# Side-chain swaps in a nanobody against a Burkholderia helix-turn-helix protein

The target was a helix-turn-helix domain-containing protein from Burkholderia.

Target sequence: MSLHHENLAWEIELPSVKKIVLLAIARAANLNNRECCPSVQHLAFKCGLSESAVRSGIEALVELGLLEVMKVPGKGRVYRVMLGVEQPA

Starting nanobody, numbered sequentially along the chain: QVQLQESGGGSVQAGGSLTLSCAASGYTSRIYEMGWFRQAPGKENEGVAAINIYNGRTTYADSVKGRFTISRDNAKDTVYLRMNSLKPEDTAIYYCASKSLSVDFGRPDDYWGQGTQVTVSS

Predicted starting complex, target first:
């Protein structure tokens, strides 16, 4: 859980569905590695959205560069929040 | 509602270097990607380089890989194009471009600068 990543997510201007999905994932993310693996069912419950809306929101957030997604054997989908990432020199 | 202002263009000898800057102003909070296009006389626009504002991932045209570097100043909504080992073929008008999330959940809005001339003489 990361209040730091959630605070950064609040500063991103997004339409409401994308915004609430980003906030839920960012709060669940680990502070040190910015990763989490909540289920789509759990995100739908937290966000007050259908599972379909959550999936669409995740896809949009990936397209915007705010999330990365990887499939990890034994864990399913792992999300990485791309908040506060600095450009290397 | 986004204005893009390029600077840093000019004339340079082949083998030289230039750095272009693009400052975004106006309603910049929805910008998620910025980049550079160029148009040489008699040619179509060519994408040169782009950077994602959130994850920092960059892309480059094959013709500029290893010579050009795009970077972003996260604090100032400014992107830079450092151009090294310039060739006469790099002569073009260079345009800054941005993609922003639209207010109405539609397709991204594209914005363009007015362009800056880069001339590379042999």
């Amino acid at each position: 859980m990361s209040l730091h990543h959630e605070n950064l997510a609040w500063e991103i201007e997004l339409p409401s569905v994308k915004k609430i999905v980003l906030l839920a994932i960012a709060r669940a993310a680990n502070l040190n590695n910015r990763e989490c693996c909540p289920s789509v069912q759990h995100l739908a419950f937290k966000c007050g959205l259908s599972e379909s809306a959550v999936r669409s929101g995740i896809e949009a957030l990936v397209e915007l560069g705010l999330l990365e997604v990887m499939k990890v054997p034994g864990k399913g989908r792992v999300y990485r929040v791309m908040l506060g990432v600095e450009q290397p020199a | 509602q986004v204005q893009l202002q390029e600077s840093g263009g000019g004339s340079v000898q082949a083998g030289g270097s230039l750095t272009l800057s693009c400052a975004a102003s106006g309603y910049t909070s929805r910008i998620y990607e910025m980049g550079w296009f160029r148009q040489a006389p008699g040619k179509e626009n060519e994408g040169v380089a782009a950077i994602n504002i959130y994850n920092g991932r960059t892309t480059y045209a094959d013709s500029v890989k290893g010579r050009f570097t795009i970077s972003r100043d996260n604090a100032k909504d400014t992107v830079y194009l450092r151009m090294n080992s310039l060739k006469p073929e790099d002569t073009a008008i260079y345009y800054c471009a941005s993609k922003s999330l639209s207010v109405d959940f539609g397709r991204p809005d594209d914005y363009w600068g007015q362009g800056t001339q880069v001339t590379v003489s042999s």

All structures and binding changes described here were predicted by a computational model, and none was measured.

## 1. T58M+L101F

Computed binding went down with T58M+L101F, relative to the starting design, which remained the reference. The binder's Leu101, in CDR3, had rested against a nonpolar patch formed by target Leu14, Pro15 and Leu64, while Thr58 in CDR2 had no steady contact. The variant could not be placed reliably. A rigid phenyl ring may have been too bulky for the patch, but neither swap was tested alone.

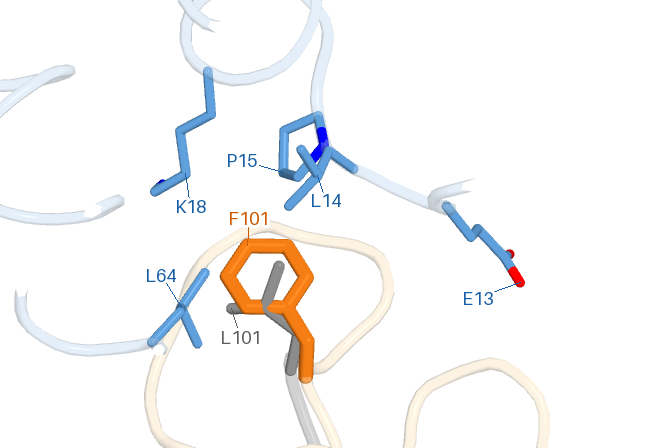
L101F, with the old side chain in gray, the new one in orange, and target residues including Leu14, Pro15 and Leu64 in blue. The close-ups each come from a single predicted structure, whose polar contacts are dashed; some don't hold up in repeat predictions, and the text doesn't count them.

## 2. N52F

The predicted effect of N52F was strongly negative. Asn52, in the binder's CDR2, had formed a hydrogen bond to the backbone of target Leu64, and with phenylalanine there no convincing complex emerged. This site probably needs a compact polar group, since a phenyl ring takes more room and cannot replace the bond.

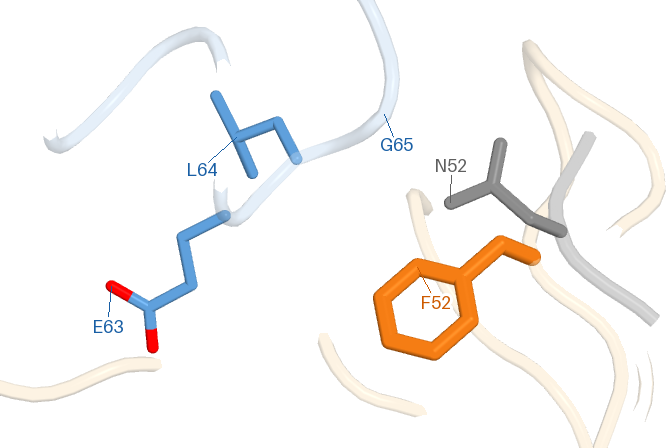
N52F beside target Glu63, Leu64 and Gly65.

## 3. L101I

L101I was computed to be favorable, and the variant became the reference. Isoleucine kept the contacts with target Leu14 and Leu64 but gave up Pro15, where the binder's Val103 also took over from Phe105. The swap preserves nonpolar character while moving the branch closer to the backbone, so the gain probably came from shape and the accompanying adjustment of CDR3.

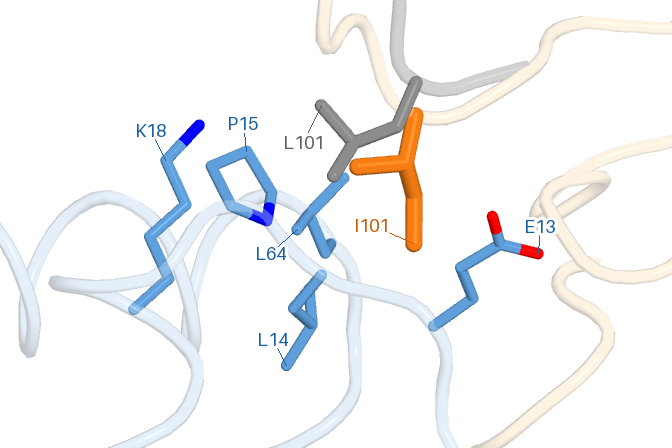
L101I among target Leu14, Pro15 and Leu64.

## 4. S29K+Y32D+I101R

With S29K+Y32D+I101R, computed binding fell sharply. In the reference, binder Ser29 had hydrogen-bonded to target Glu13, while binder Tyr32 and Ile101 both lay against target Leu64. No dependable arrangement was found for the variant. Placing charges at 32 and 101 beside a nonpolar surface was a likely cost, although the lysine may have contributed too.

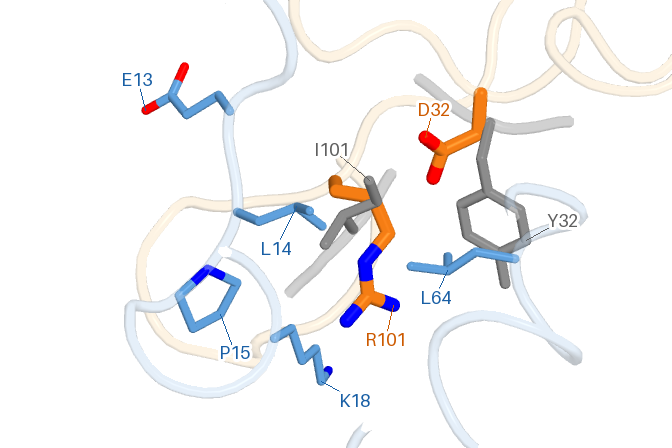
I101R and Y32D with target Leu14, Pro15, Lys18 and Leu64.

## 5. S29N

S29N left computed binding about level and was not kept. In CDR1, the serine's hydrogen bond to target Glu13 gave way to a bond between the two backbones. Binder Val103 and Arg107 also engaged Glu13, the latter through a salt bridge, and binder Asn74 bonded to the backbone of target Val85. However, binder Tyr27 lost its hold on Glu13, so gains and losses may have cancelled.

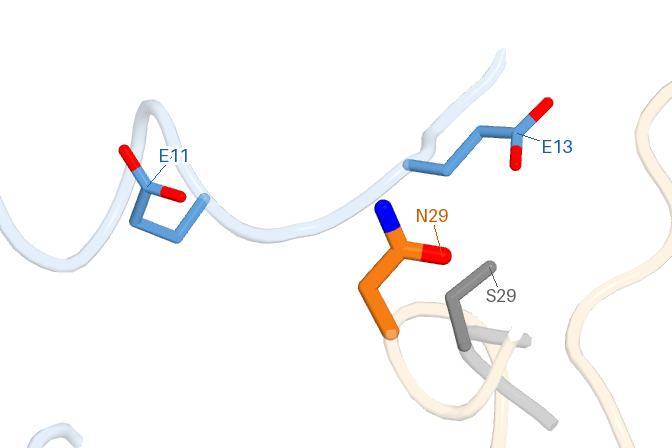
S29N near target Glu11 and Glu13.

## 6. Y27R

The predicted effect of Y27R was neutral, and the reference stood. The CDR1 tyrosine had both touched and hydrogen-bonded to target Glu13. Arginine formed a salt bridge instead, and binder Val103 gained contact with the same glutamate. Although the charges were complementary, the swap apparently traded one useful interaction for another of similar worth.

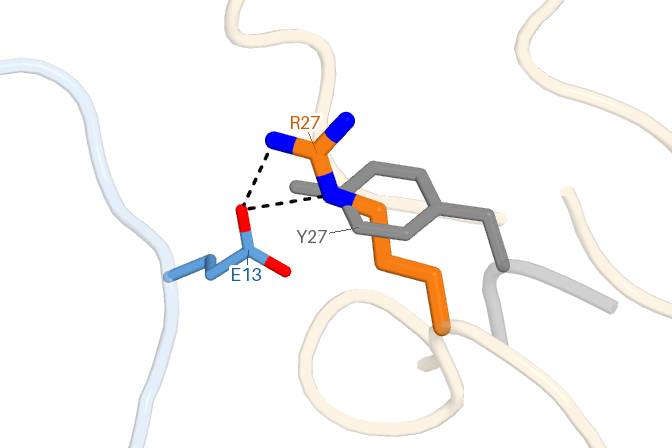
Y27R beside target Glu13.

## 7. S29N+G56T+S102T

Computed binding went up with S29N+G56T+S102T, and all three swaps were carried forward. In CDR2, Thr56 reached target Gln87, whereas glycine had lacked a steady partner. The binder's framework residue Arg72 gained a hydrogen bond to the backbone of target Val85. Binder Asn29 again paired its backbone with that of target Glu13, and position 102 only grazed target Pro15 before and after.

Because S29N alone had been neutral, the added contacts near the target's C-terminus offer a plausible explanation, though no variant isolated G56T.

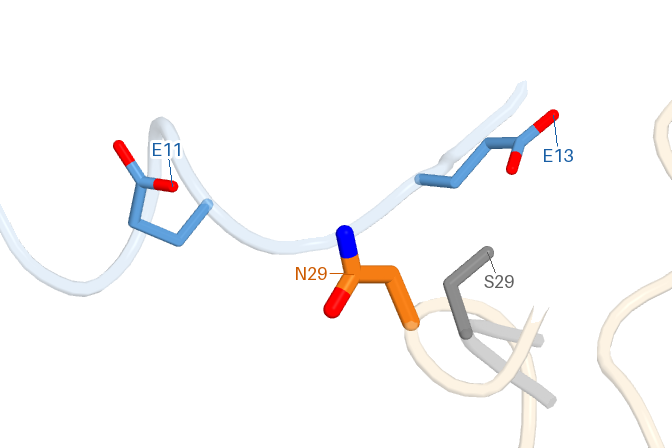
The S29N swap of this variant with target Glu11 and Glu13.

## 8. R30S+T56R

R30S+T56R was computed to be unfavorable. Serine at binder position 30 still touched target Glu13 but could not retain arginine's salt bridge. Binder Arg56 spread across target Val85, Glu86 and Gln87 and bonded to the Val85 backbone, while binder Arg72 lost its own bond there. The backbone bond from binder Asn29 to Glu13 also disappeared. The broader contact at 56 seemingly failed to repay these losses.

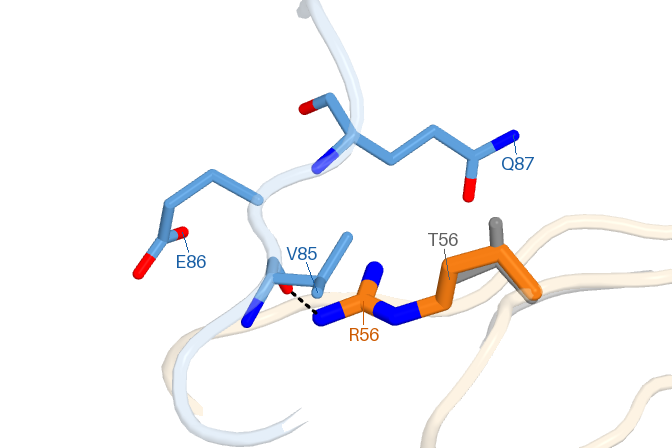
T56R alongside target Val85, Glu86 and Gln87.

## 9. Y54F+N55Q+R57Y

Y54F+N55Q+R57Y had a large negative predicted effect. In the reference CDR2, Tyr54 had lain against target Ile12 and Leu66, Asn55 had met target Met82, and Arg57 had formed a salt bridge with target Glu68. The variant's placement was too uncertain to read contacts from. Removing the charge at 57 or lengthening the side chain at 55 could each have disturbed the loop's fit, but the effects could not be separated.

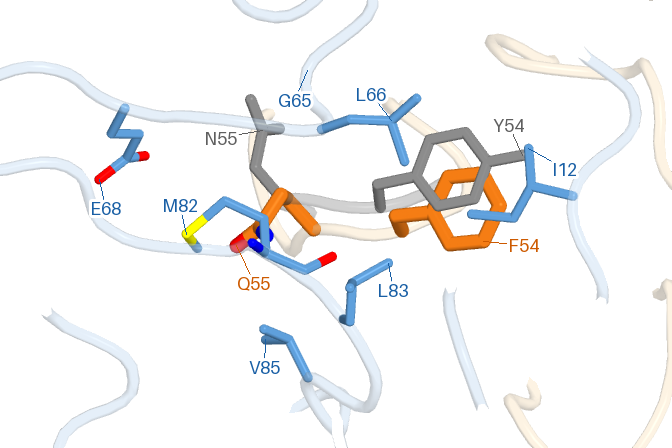
Y54F and N55Q, overlaid on the earlier design's pose, with target Ile12, Leu66, Glu68 and Met82.

## 10. N29S+Y54F+T56G

Computed binding dropped with N29S+Y54F+T56G, which restored the starting residues at 29 and 56. Binder Ser29 returned to its earlier hydrogen bond with target Glu13, and Gly56 lost the contact with target Gln87. Binder Phe54 kept target Ile12 and Leu66 and added Gly65, while binder Asn74 gained a hydrogen bond to target Glu86. Since the ring at 54 held its place, the reversions seem the likelier cause.

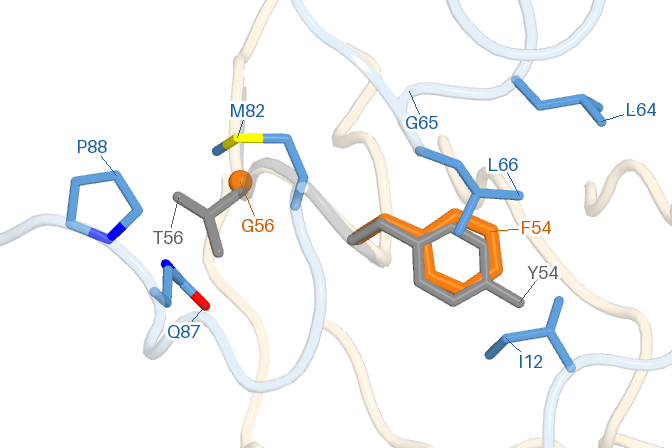
Y54F and T56G with target Ile12, Gly65, Leu66 and Gln87.

## 11. V103E

V103E made little difference to computed binding and was set aside. The CDR3 valine had leaned on target Glu13, whereas glutamate only brushed target Pro15 and Lys18, forming no salt bridge. Elsewhere, binder Asn29 and Arg72 lost hydrogen bonds to the target backbone, while binder Asn29, Ile51 and Thr56 gained packing contacts. These shifts may have offset one another.

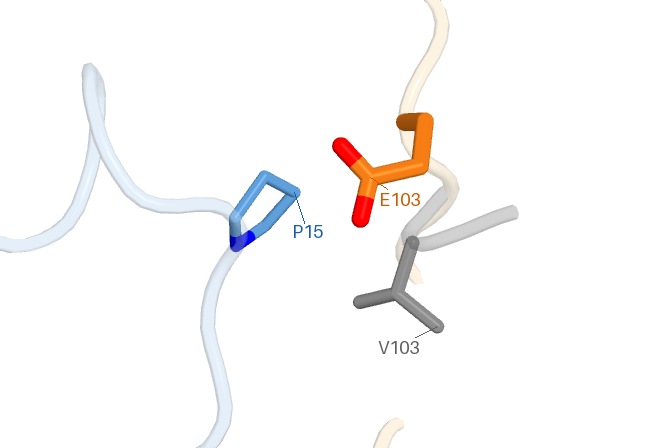
V103E near target Pro15, with the old binder overlaid on the new pose.

## 12. V103A

V103A was computed to be neutral, leaving the reference unchanged. Alanine gave up the contact with target Glu13 and scarcely reached Pro15, but binder Phe105 settled against target Pro15 and Lys18. With both a small and a charged replacement tolerated, the side chain at 103 appeared to carry little of the interface.

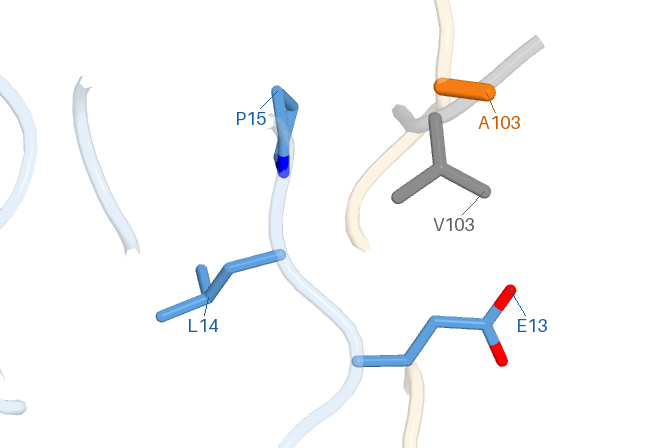
V103A beside target Glu13, Leu14 and Pro15.

## 13. N55H

Computed binding went down steeply with N55H. The binder's Asn55 had sat against target Met82, and the histidine variant yielded no trustworthy complex. This single swap exposed a sensitive CDR2 position, perhaps because space was tight or because asparagine supported the loop's shape. Either reading would also fit the decline in variant 9, which had glutamine here.

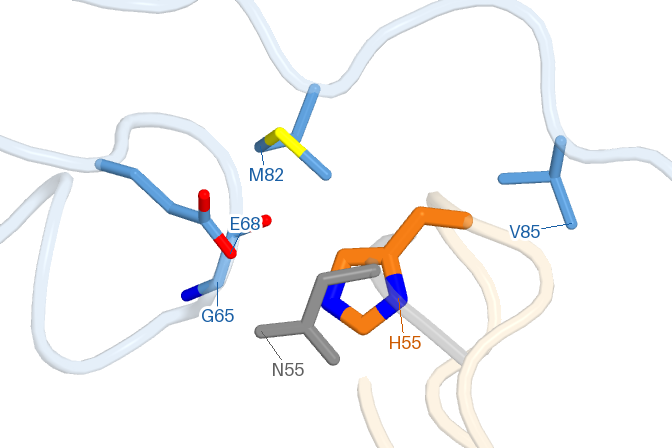
N55H among target Gly65, Glu68, Met82 and Val85.

## 14. Y54F+I101T

The predicted effect of Y54F+I101T was positive, making this variant the reference. Binder Thr101 kept contact with target Leu14, relinquished Leu64 and formed a hydrogen bond to the Glu13 backbone. Nearby, binder Thr102 met target Glu13, and binder Asp104 gained contact with target Pro15 and a salt bridge to Lys18. Binder Phe54 again added target Gly65 to the ring's contacts.

Threonine is branched like isoleucine but smaller, and its hydroxyl may suit a nonpolar patch bordered by accessible backbone. Y54F had also appeared in two unfavorable combinations, so its own contribution remained unclear.

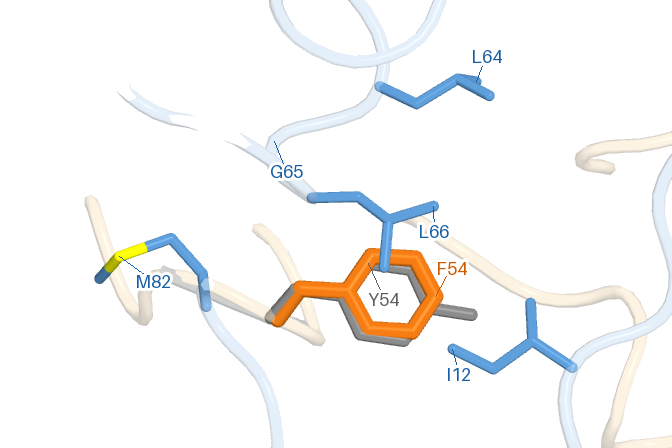
Y54F with target Ile12, Gly65 and Leu66.

## 15. Y27R+D109Y

Computed binding rose with Y27R+D109Y, and both swaps were kept. Binder Arg27 formed a salt bridge with target Glu13, while binder Asp104 and Phe105 lost the contacts with target Pro15 that they had in the reference.

Unlike in variant 6, the tyrosine being replaced at 27 no longer had a steady target contact, so the bridge may now have been a net addition. Position 109 in CDR3 had no lasting contact as either residue, and any contribution from it is not explained by the contacts.

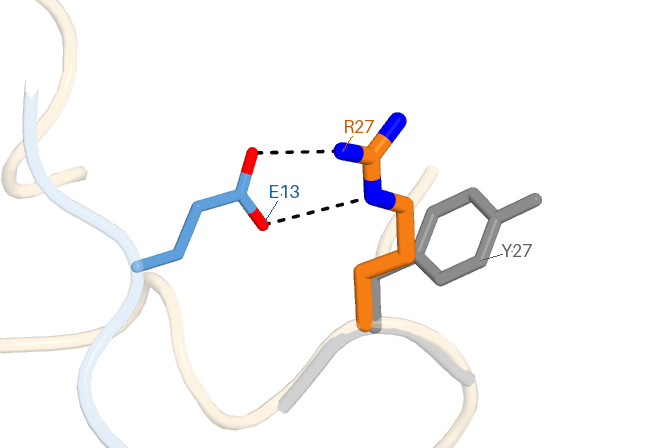
The Y27R swap of this variant next to target Glu13.

## 16. I51T+T102W

I51T+T102W was computed to be highly unfavorable. Binder Ile51 had only skimmed target Gln87, whereas binder Thr102 had rested on target Glu13. The variant could not be positioned with confidence. Tryptophan may have crowded the residues gathered around Glu13, or threonine at 51 may have weakened the support beneath CDR2.

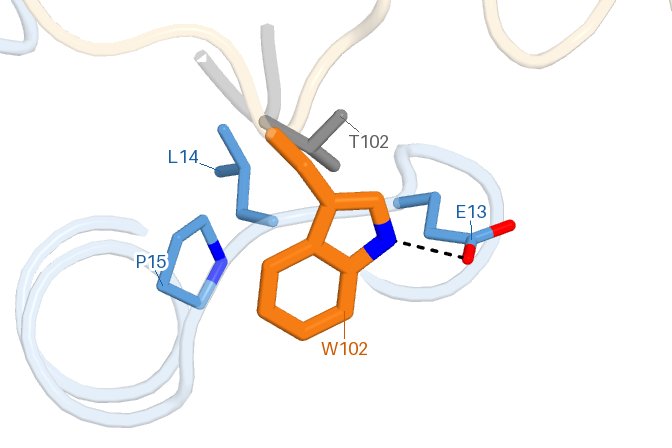
T102W near target Glu13, Leu14 and Pro15.

## The resulting design

Variant 15 was the best overall, with computed binding far above that of the start and a confidently predicted interface. Relative to the starting nanobody, it carried Y27R+S29N+Y54F+G56T+L101T+S102T+D109Y.

Final sequence: QVQLQESGGGSVQAGGSLTLSCAASGRTNRIYEMGWFRQAPGKENEGVAAINIFNTRTTYADSVKGRFTISRDNAKDTVYLRMNSLKPEDTAIYYCASKSTTVDFGRPYDYWGQGTQVTVSS

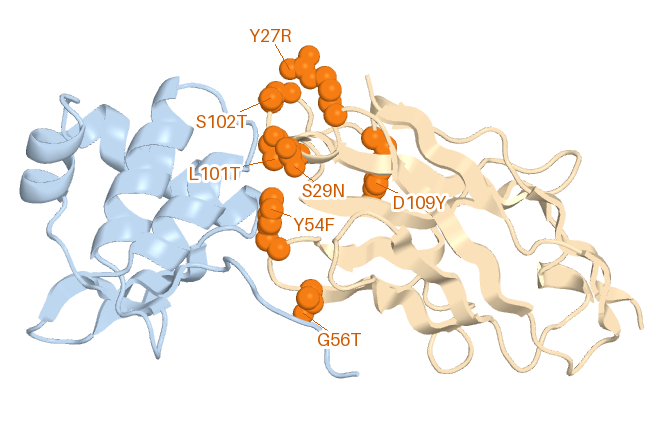
The whole final complex, with the target in pale blue, the binder in pale orange and the side chains that differ from the start as orange spheres.

## What the predictions favored

Around target Glu13, the predictions favored positive charge combined with backbone hydrogen bonds. Binder Arg27 and Arg30 supplied salt bridges, Asn29 bonded to the backbones of target Glu11 and Glu13, and compact threonines occupied 101 and 102. Binder Thr101 and Tyr32 also covered target Leu14 and Leu64, respectively.

In CDR2, the favored pattern was asparagine at 52 for the target's Leu64 backbone, an aromatic ring at 54 for Ile12 and Leu66, asparagine at 55 for Met82, and threonine at 56 for Gln87. Binder Arg72 held the target's backbone nearby. Binder Arg57, Asp104 and Arg107 paired with target Glu68, Lys18 and Glu63, respectively, although these bridges were not tested individually. Position 103 was tolerant.

The predictions argued most clearly against bulky rings at binder positions 52 and 55. Less directly, because the swaps came in combinations, they disfavored large aromatics at 101 or 102, charges at 32 or 101, and the loss of arginine at 30 or 57.